# Designing a minibinder against a bacterial virulence factor domain-containing protein

The target was a bacterial virulence factor domain-containing protein.

Target sequence: MLYDRASCNHLNSRDTDLMAEYQILSWHEIPAQIRVKDDEGRVQFELSPRFQEKIDEEAMKRGLAGSDEYLEGWKWGKKVQREGSAKEVAEALRQELEAAFEQ

Starting binder sequence: QFTFKSDAEAERFMRRQLKPVAAALTTDEPDAEPWREEAKRLARQAKELFETVPSPIERAQRFGEILERAIREGRWSPAFVQ

The two are predicted to dock like this:
Amino acid sequence: MLYDRASCNHLNSRDTDLMAEYQILSWHEIPAQIRVKDDEGRVQFELSPRFQEKIDEEAMKRGLAGSDEYLEGWKWGKKVQREGSAKEVAEALRQELEAAFEQ
Amino acid sequence: QFTFKSDAEAERFMRRQLKPVAAALTTDEPDAEPWREEAKRLARQAKELFETVPSPIERAQRFGEILERAIREGRWSPAFVQ
Repeated sequence: MLYDRASCNHLNSRDTDLMAEYQILSWHEIPAQIRVKDDEGRVQFELSPRFQEKIDEEAMKRGLAGSDEYLEGWKWGKKVQREGSAKEVAEALRQELEAAFEQ
Repeated sequence: QFTFKSDAEAERFMRRQLKPVAAALTTDEPDAEPWREEAKRLARQAKELFETVPSPIERAQRFGEILERAIREGRWSPAFVQ
């Protein structure tokens, strides 16, 4: 990919050089939402409902379900660079996180 | 008008509404900037409801009305996170 950038720069550099930056919104260790952006735009979406259901279950176990301390569990993860368009990276992340939940 | 069949349903509604509030407060992204002050206000209002209103159903109803007004007046949009 990188060597293609040198040889294809004048023709279609955007396609071969695209990097996206993503963050995952999580409640403690449980992911819920993904945000991905590149030079052209942003993709942001919720993971499947089972992730929020797991968050609810954990909040109940920790005694936080009916308290303002629940709010403090939410955090955006670090910004991570990943090769691809925002759309491509978003779809890959969705598949990876959904598959990992099943384990 | 916000109606709930159980305390659990009302608490789940509150948790769902607080997610975009937390998201706006914890990001350094510039597209969150128009919403940060309202997110701070909404978080303070939620905390006050938790401290002063013991009924989960009443808390969720009142917070829902606060959110509806903020959205109607253009001070809030959960679409930033969604």

All structures and binding effects described here were computed, and they would need to be confirmed by experiment.

## The binder's helices and the target surface around L71

The first candidate carried A22->L, in helix 1 of the binder, where the alanine rested against target L71 and W74. In simulations of the complex, it was predicted to bind far less favorably than the starting design, which remained the parent sequence. No reliable binding arrangement emerged, so the leucine's contacts were unknown. It probably needed more room than this hydrophobic site offered.

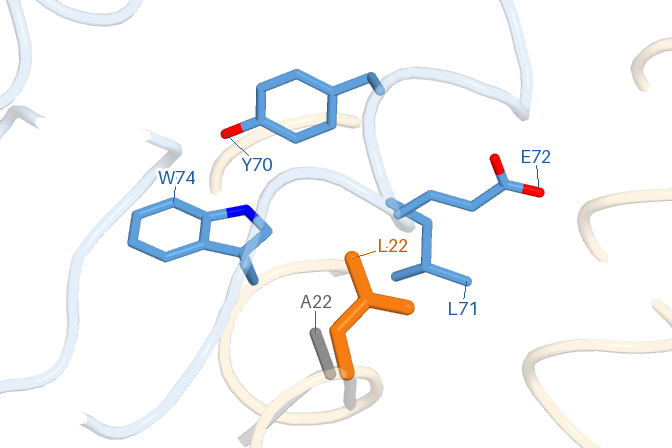
A22->L laid onto the parent's pose near target L71 and W74, with the old side chain gray, the new one orange and target residues blue. The close-ups each come from a single predicted structure, whose polar contacts are dashed; the discussion ignores those that don't recur across predictions.

A22->I put isoleucine in the same spot against target L71 and W74. After this replacement, the binder was predicted to hold the target far more loosely than the parent sequence did. Isoleucine reached the same target residues, but the binder shifted, suggesting that the extra bulk could be housed only by disturbing the fit.

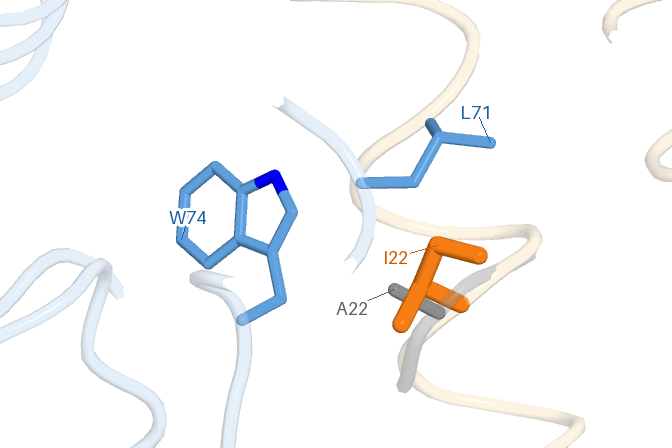
A22->I beside target L71 and W74.

A43->V enlarged a helix 2 alanine that only grazed target L71. The predicted result was about the same binding, and the parent sequence was kept. Valine made fuller contact with L71, but this apparently added little.

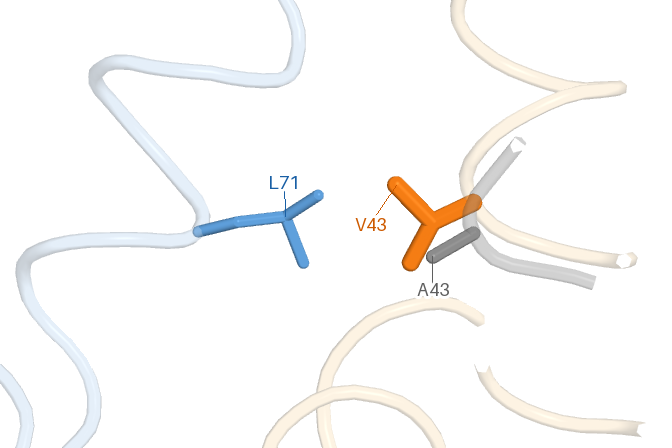
A43->V beside target L71.

E11->N replaced a helix 1 glutamate that lightly brushed target A65. This candidate was modelled as about as effective a binder as the parent sequence and was not adopted. The shorter, neutral asparagine settled against A65, suggesting that neither that contact nor the lost charge mattered much.

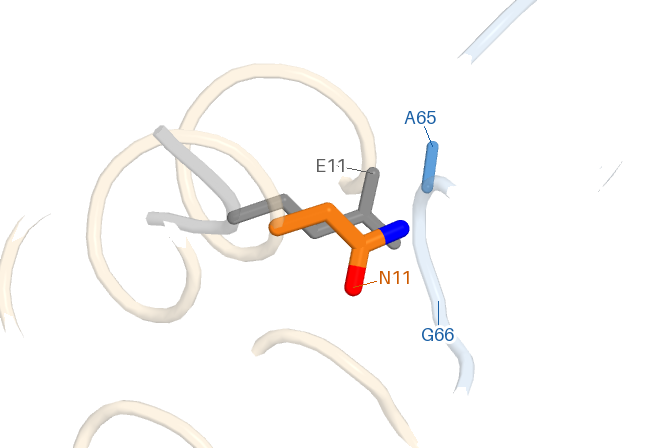
E11->N near target A65 and G66.

R15->Y changed a helix 1 arginine that lay against target D56 and Y70 and formed a salt bridge with D56. Introducing it lowered the predicted affinity. Tyrosine contacted target A59, M60 and Y70 and made a backbone hydrogen bond with Y70. These contacts probably could not repay the loss of the charge pair with D56.

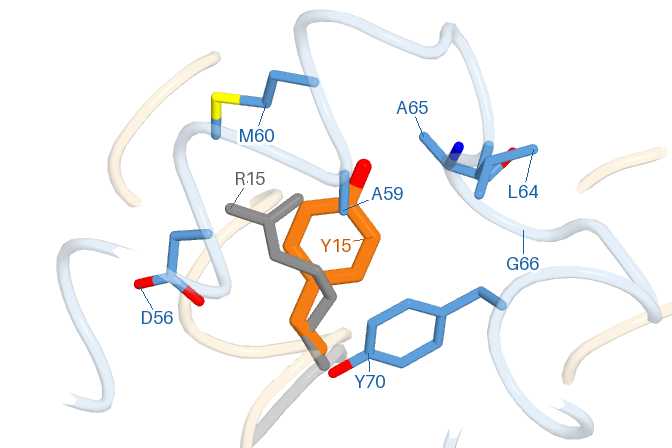
R15->Y among target D56, A59, M60 and Y70.

A43->M placed a long, flexible side chain where alanine had just reached target L71. In simulations, this candidate was predicted to bind less favorably than the parent sequence. Methionine lay against L71, and binder E11 gained contact with target G66, so the contacts did not explain the decline. Since valine had been tolerated, the greater length may have carried a cost.

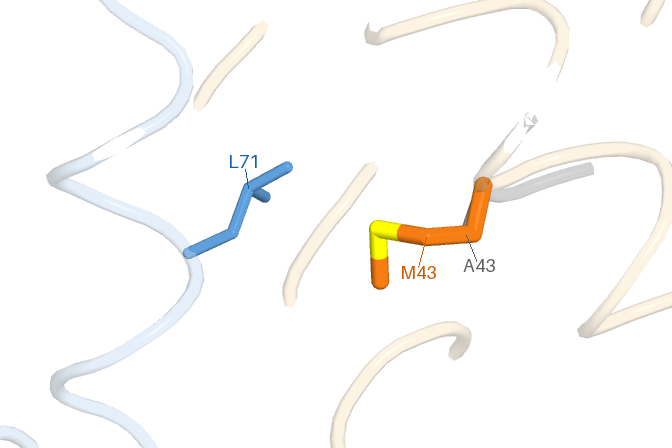
A43->M next to target L71.

A22->V made a more modest enlargement of the alanine facing target L71 and W74. The binder was then expected to hold the target more loosely than the parent sequence did. Valine preserved those contacts, and binder K47 also reached L71. The penalty was milder than with leucine or isoleucine, consistent with a tight space in which added bulk was increasingly costly.

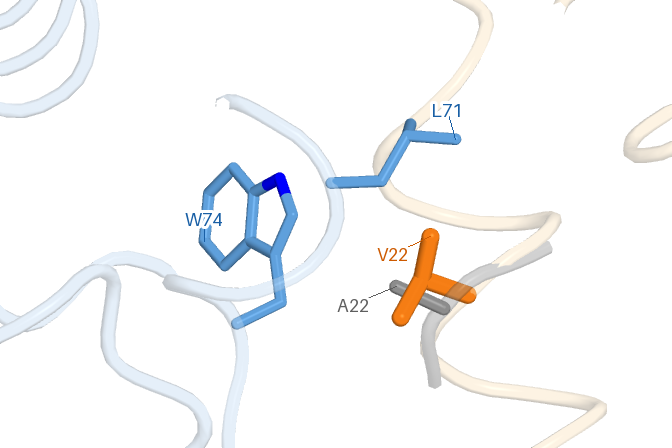
A22->V against target L71 and W74.

## The binder's tail and the helical contacts

V81->D introduced a negative charge near the binder's C terminus, where valine made backbone hydrogen bonds with target Q33 and Q44. Computed binding came out about the same, so the parent sequence stood. Aspartate formed a salt bridge with target R35, a backbone hydrogen bond with R42 and a hydrogen bond with Q44. One set of polar contacts seemed to have been traded for another of similar worth.

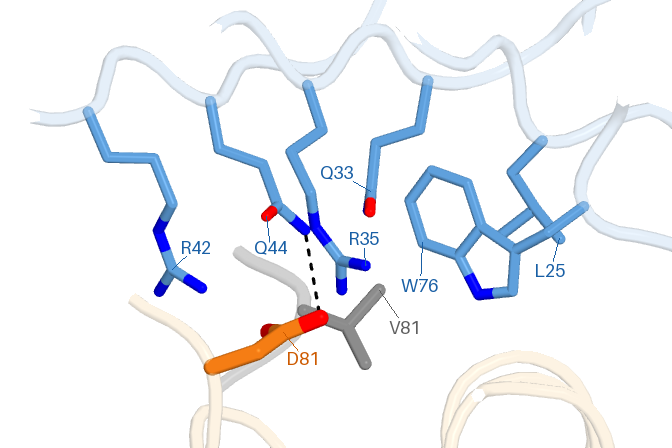
V81->D near target Q33, R35, R42 and Q44.

R15->H replaced the arginine that paired with target D56 and leaned on Y70. This candidate was predicted to be a weaker binder than the parent sequence. Histidine touched target A65 and Y70, with a backbone hydrogen bond to Y70, while binder R12 gained contact with target M60. Short and mostly uncharged at neutral pH, histidine did not pair with D56, which was again the likely cost.

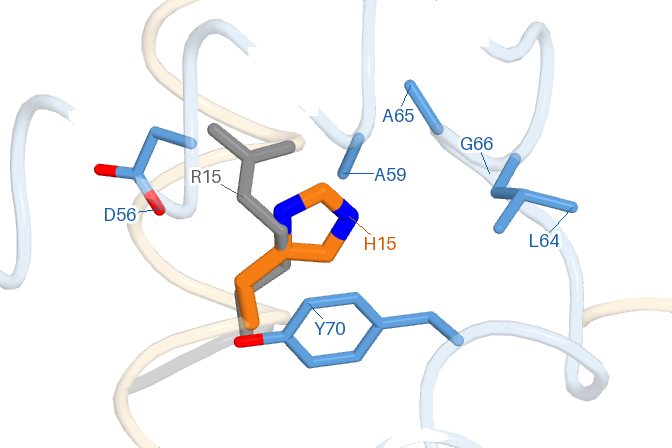
R15->H near target D56, A65 and Y70.

F50->Y added a hydroxyl group to the helix 2 ring that lay over target G66 and S67. Introducing it raised the predicted affinity, and this candidate became the parent sequence. Tyrosine kept the same partners, and binder L18 gained contact with S67. The hydroxyl may have suited this polar surface or subtly improved the seating of the helices, but no new hydrogen bond appeared to explain the gain.

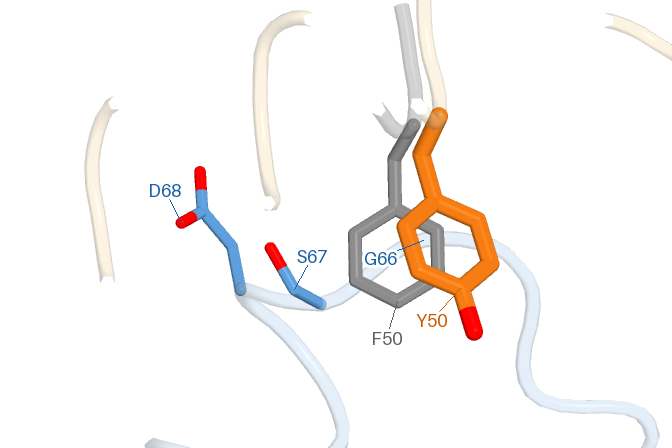
F50->Y beside target G66, S67 and D68.

V21->A, made in the parent sequence now carrying Y50, trimmed a helix 1 valine that skimmed target L71. In simulations, it was predicted to bind about as favorably as the parent and was not retained. Alanine had no lasting target contact. Binder R12 lay against target D56 but lost its salt bridge there, and binder V81 gained a backbone hydrogen bond with target Q44. Binder L18 and A23 lost their packing against target S67 and W76, respectively. The interface apparently absorbed these rearrangements.

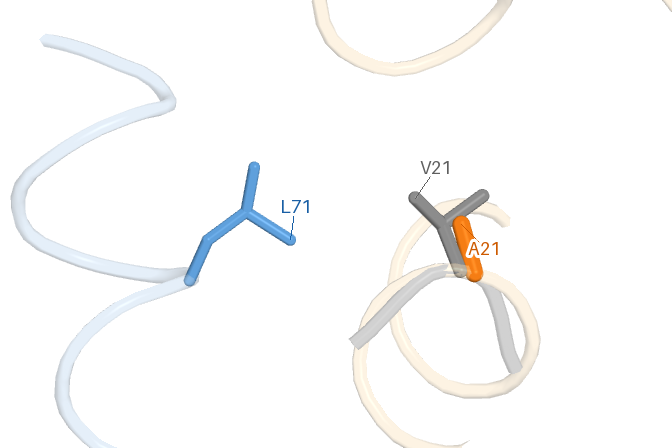
V21->A near target L71.

A22->R put a long, charged side chain in place of the alanine, which in this parent sequence rested on target W74. After the replacement, the modelled hold on the target was far looser. The binder could not be placed with confidence. Arginine probably combined the crowding suspected for the other replacements at this position with the cost of burying a charge.

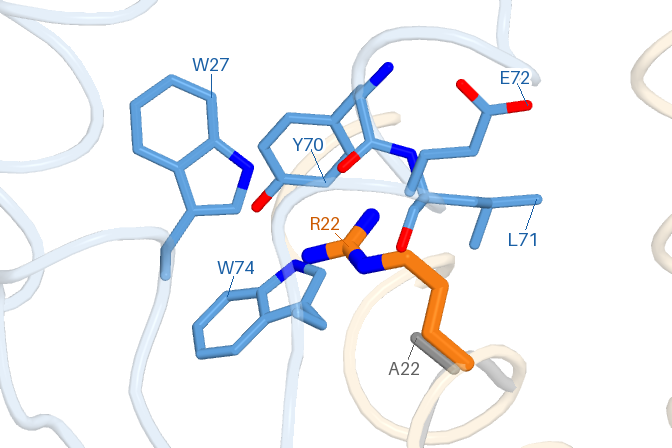
A22->R laid onto the parent's pose near target W27, L71 and W74.

Q82->M changed the binder's C-terminal residue, which had only glancing contact with target R42 and Q44. The prediction was about the same binding, and glutamine stayed. Methionine merely brushed target Q33 and Q44, suggesting that the chain end was too loosely engaged for its chemistry to matter much.

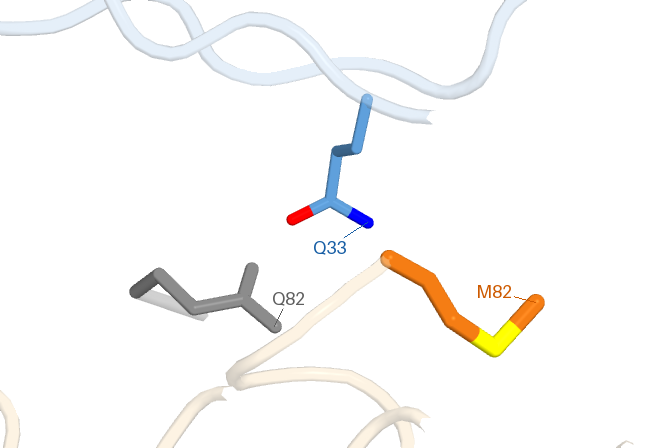
Q82->M near target Q33, with the old binder laid onto the new pose.

## Helix 1 opposite target E46, D56 and Y70

R15->A cut back the arginine that lay along target D56 and Y70, with a salt bridge to the former and a backbone hydrogen bond to the latter. This candidate was computed to be a far weaker binder than the parent sequence. Alanine kept the Y70 contacts but lost D56. The salt bridge from binder R16 to D56 also disappeared, as did the contact of binder L18 with target S67 and the hydrogen bond of binder T27 with target R35. Tyrosine and histidine had cost less, so both charge and bulk probably counted here.

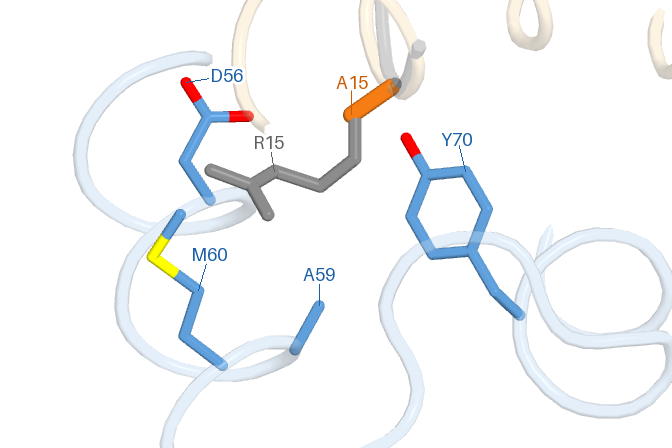
R15->A among target D56, A59, M60 and Y70.

K19->Y replaced a helix 1 lysine that formed a salt bridge with target E46, hydrogen-bonded to Q52 and lay against W74. Introducing it left the predicted affinity about unchanged, and lysine was kept. Tyrosine contacted target L25, E46 and W74 and hydrogen-bonded to Q33 and E46. Elsewhere, binder R12 gained packing against target D56, while binder L18 lost target S67. The ring and hydroxyl seemed to compensate for the missing charge.

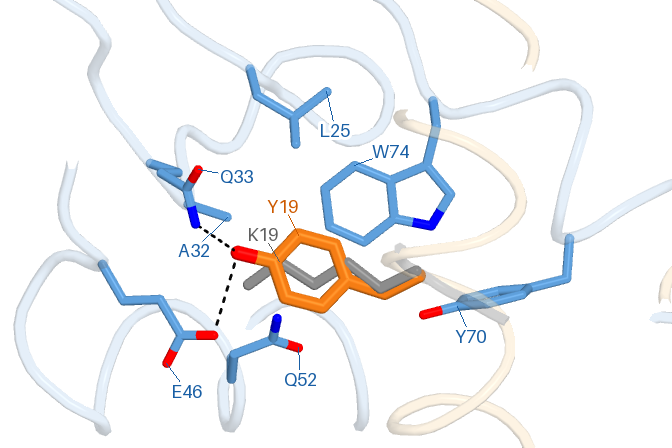
K19->Y among target L25, Q33, E46, Q52 and W74.

L18->I moved the branch point of a helix 1 side chain nestled against target S67, Y70 and L71. In simulations, this candidate was predicted to bind about as favorably as the parent sequence, which was retained. Isoleucine kept the same partners. Binder A22 regained contact with L71, and binder R15 lost its backbone hydrogen bond with Y70. The site appeared to accept either hydrophobic shape.

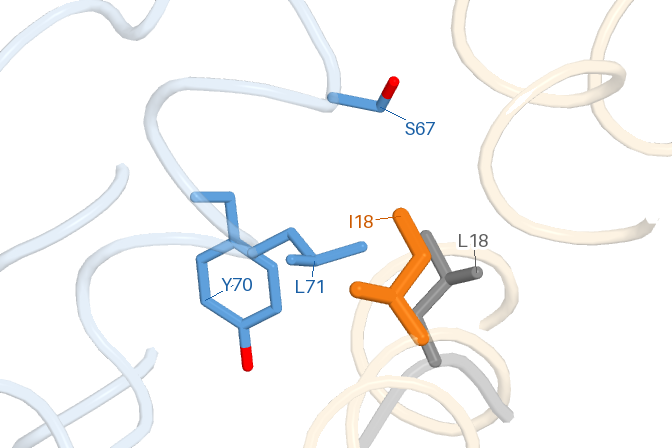
L18->I against target S67, Y70 and L71.

K19->S shortened the lysine that reached target E46, Q52 and W74. With this replacement, the binder was predicted to hold on far more loosely than the parent sequence did. Serine kept only W74. The binder also lost the R12 salt bridge to target D56, the L18 contact with target L71 and the T27 hydrogen bond to target R35. Taken with the tyrosine result, this suggested that position 19 needed length and a polar tip able to reach E46, though not necessarily a charge.

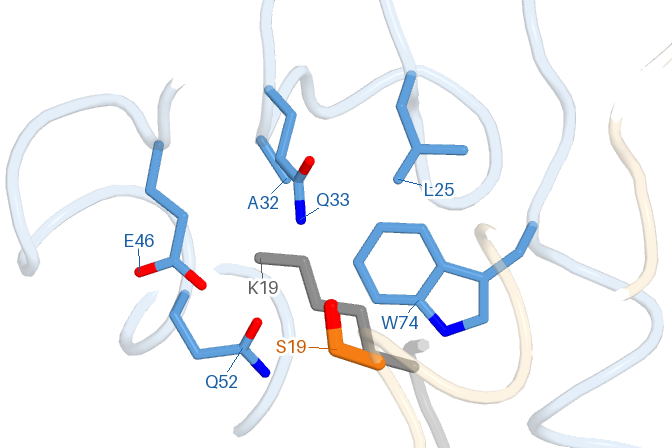
K19->S near target E46, Q52 and W74.

## The connecting loop and helix 2

T27->D altered the loop after helix 1, where threonine hydrogen-bonded to R35 and rested on W76, both in the target's strands. Predicted binding was better, and this candidate became the parent sequence. Aspartate kept the W76 contact and formed a salt bridge with R35. Binder E29 no longer lay against R35, and binder A22 gained contact with target L71. Giving the arginine an oppositely charged partner was the likely source of the gain.

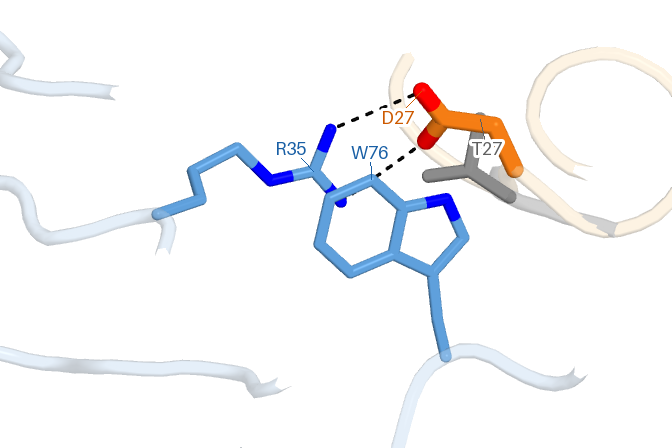
T27->D beside target R35 and W76.

E48->R reversed the charge of a helix 2 residue that had no persistent contact with the target. This candidate was modelled as about as effective a binder as the parent sequence and was not carried forward. Arginine found no steady partner either, which probably explained why the reversal mattered so little.

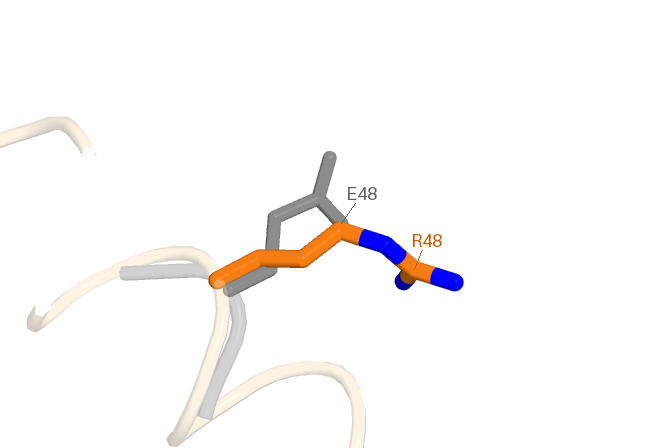
E48->R, with no target residue close enough to be drawn.

## The interface as a whole

The best design carried T27->D + F50->Y. It was predicted to bind far better than the starting design, and its interface was modelled with confidence.

Final binder sequence: QFTFKSDAEAERFMRRQLKPVAAALTDDEPDAEPWREEAKRLARQAKELYETVPSPIERAQRFGEILERAIREGRWSPAFVQ

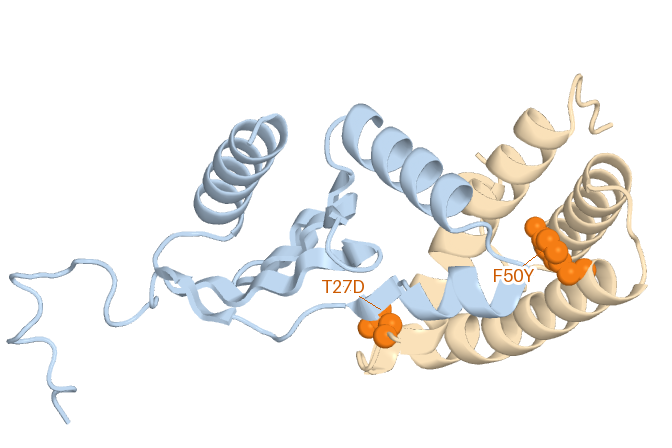
The whole final complex, with the target pale blue, the binder pale orange and the side chains from T27->D + F50->Y as orange spheres.

The predictions favored a binder whose helix 1 carried the center of the interface, matching both the hydrophobic patch of target Y70, L71 and W74 and the acidic residues beside it. Binder position 22 did best with a small alanine, while position 18 accepted leucine or isoleucine. Position 15 favored arginine paired with target D56. Position 19 called for a long side chain that could lie on target W74 and bond to E46, either lysine or tyrosine.

The predicted gains came on either side of this center, from aspartate at binder position 27 facing target R35 and tyrosine at position 50 over target G66 and S67. Binder R16, E29, D31 and K47 supplied further salt bridges in the final model, although their importance was never tested by replacement.

The changes to avoid, according to the predictions, were enlarging binder position 22, giving up arginine at 15, cutting 19 back to serine and placing methionine at 43. The replacements tried at binder positions 11, 21, 48, 81 and 82 made little difference. Even a new salt bridge to target R35 accompanied a predicted gain from position 27 but not from 81, so the worth of a contact appeared to depend on where it was made and what it displaced.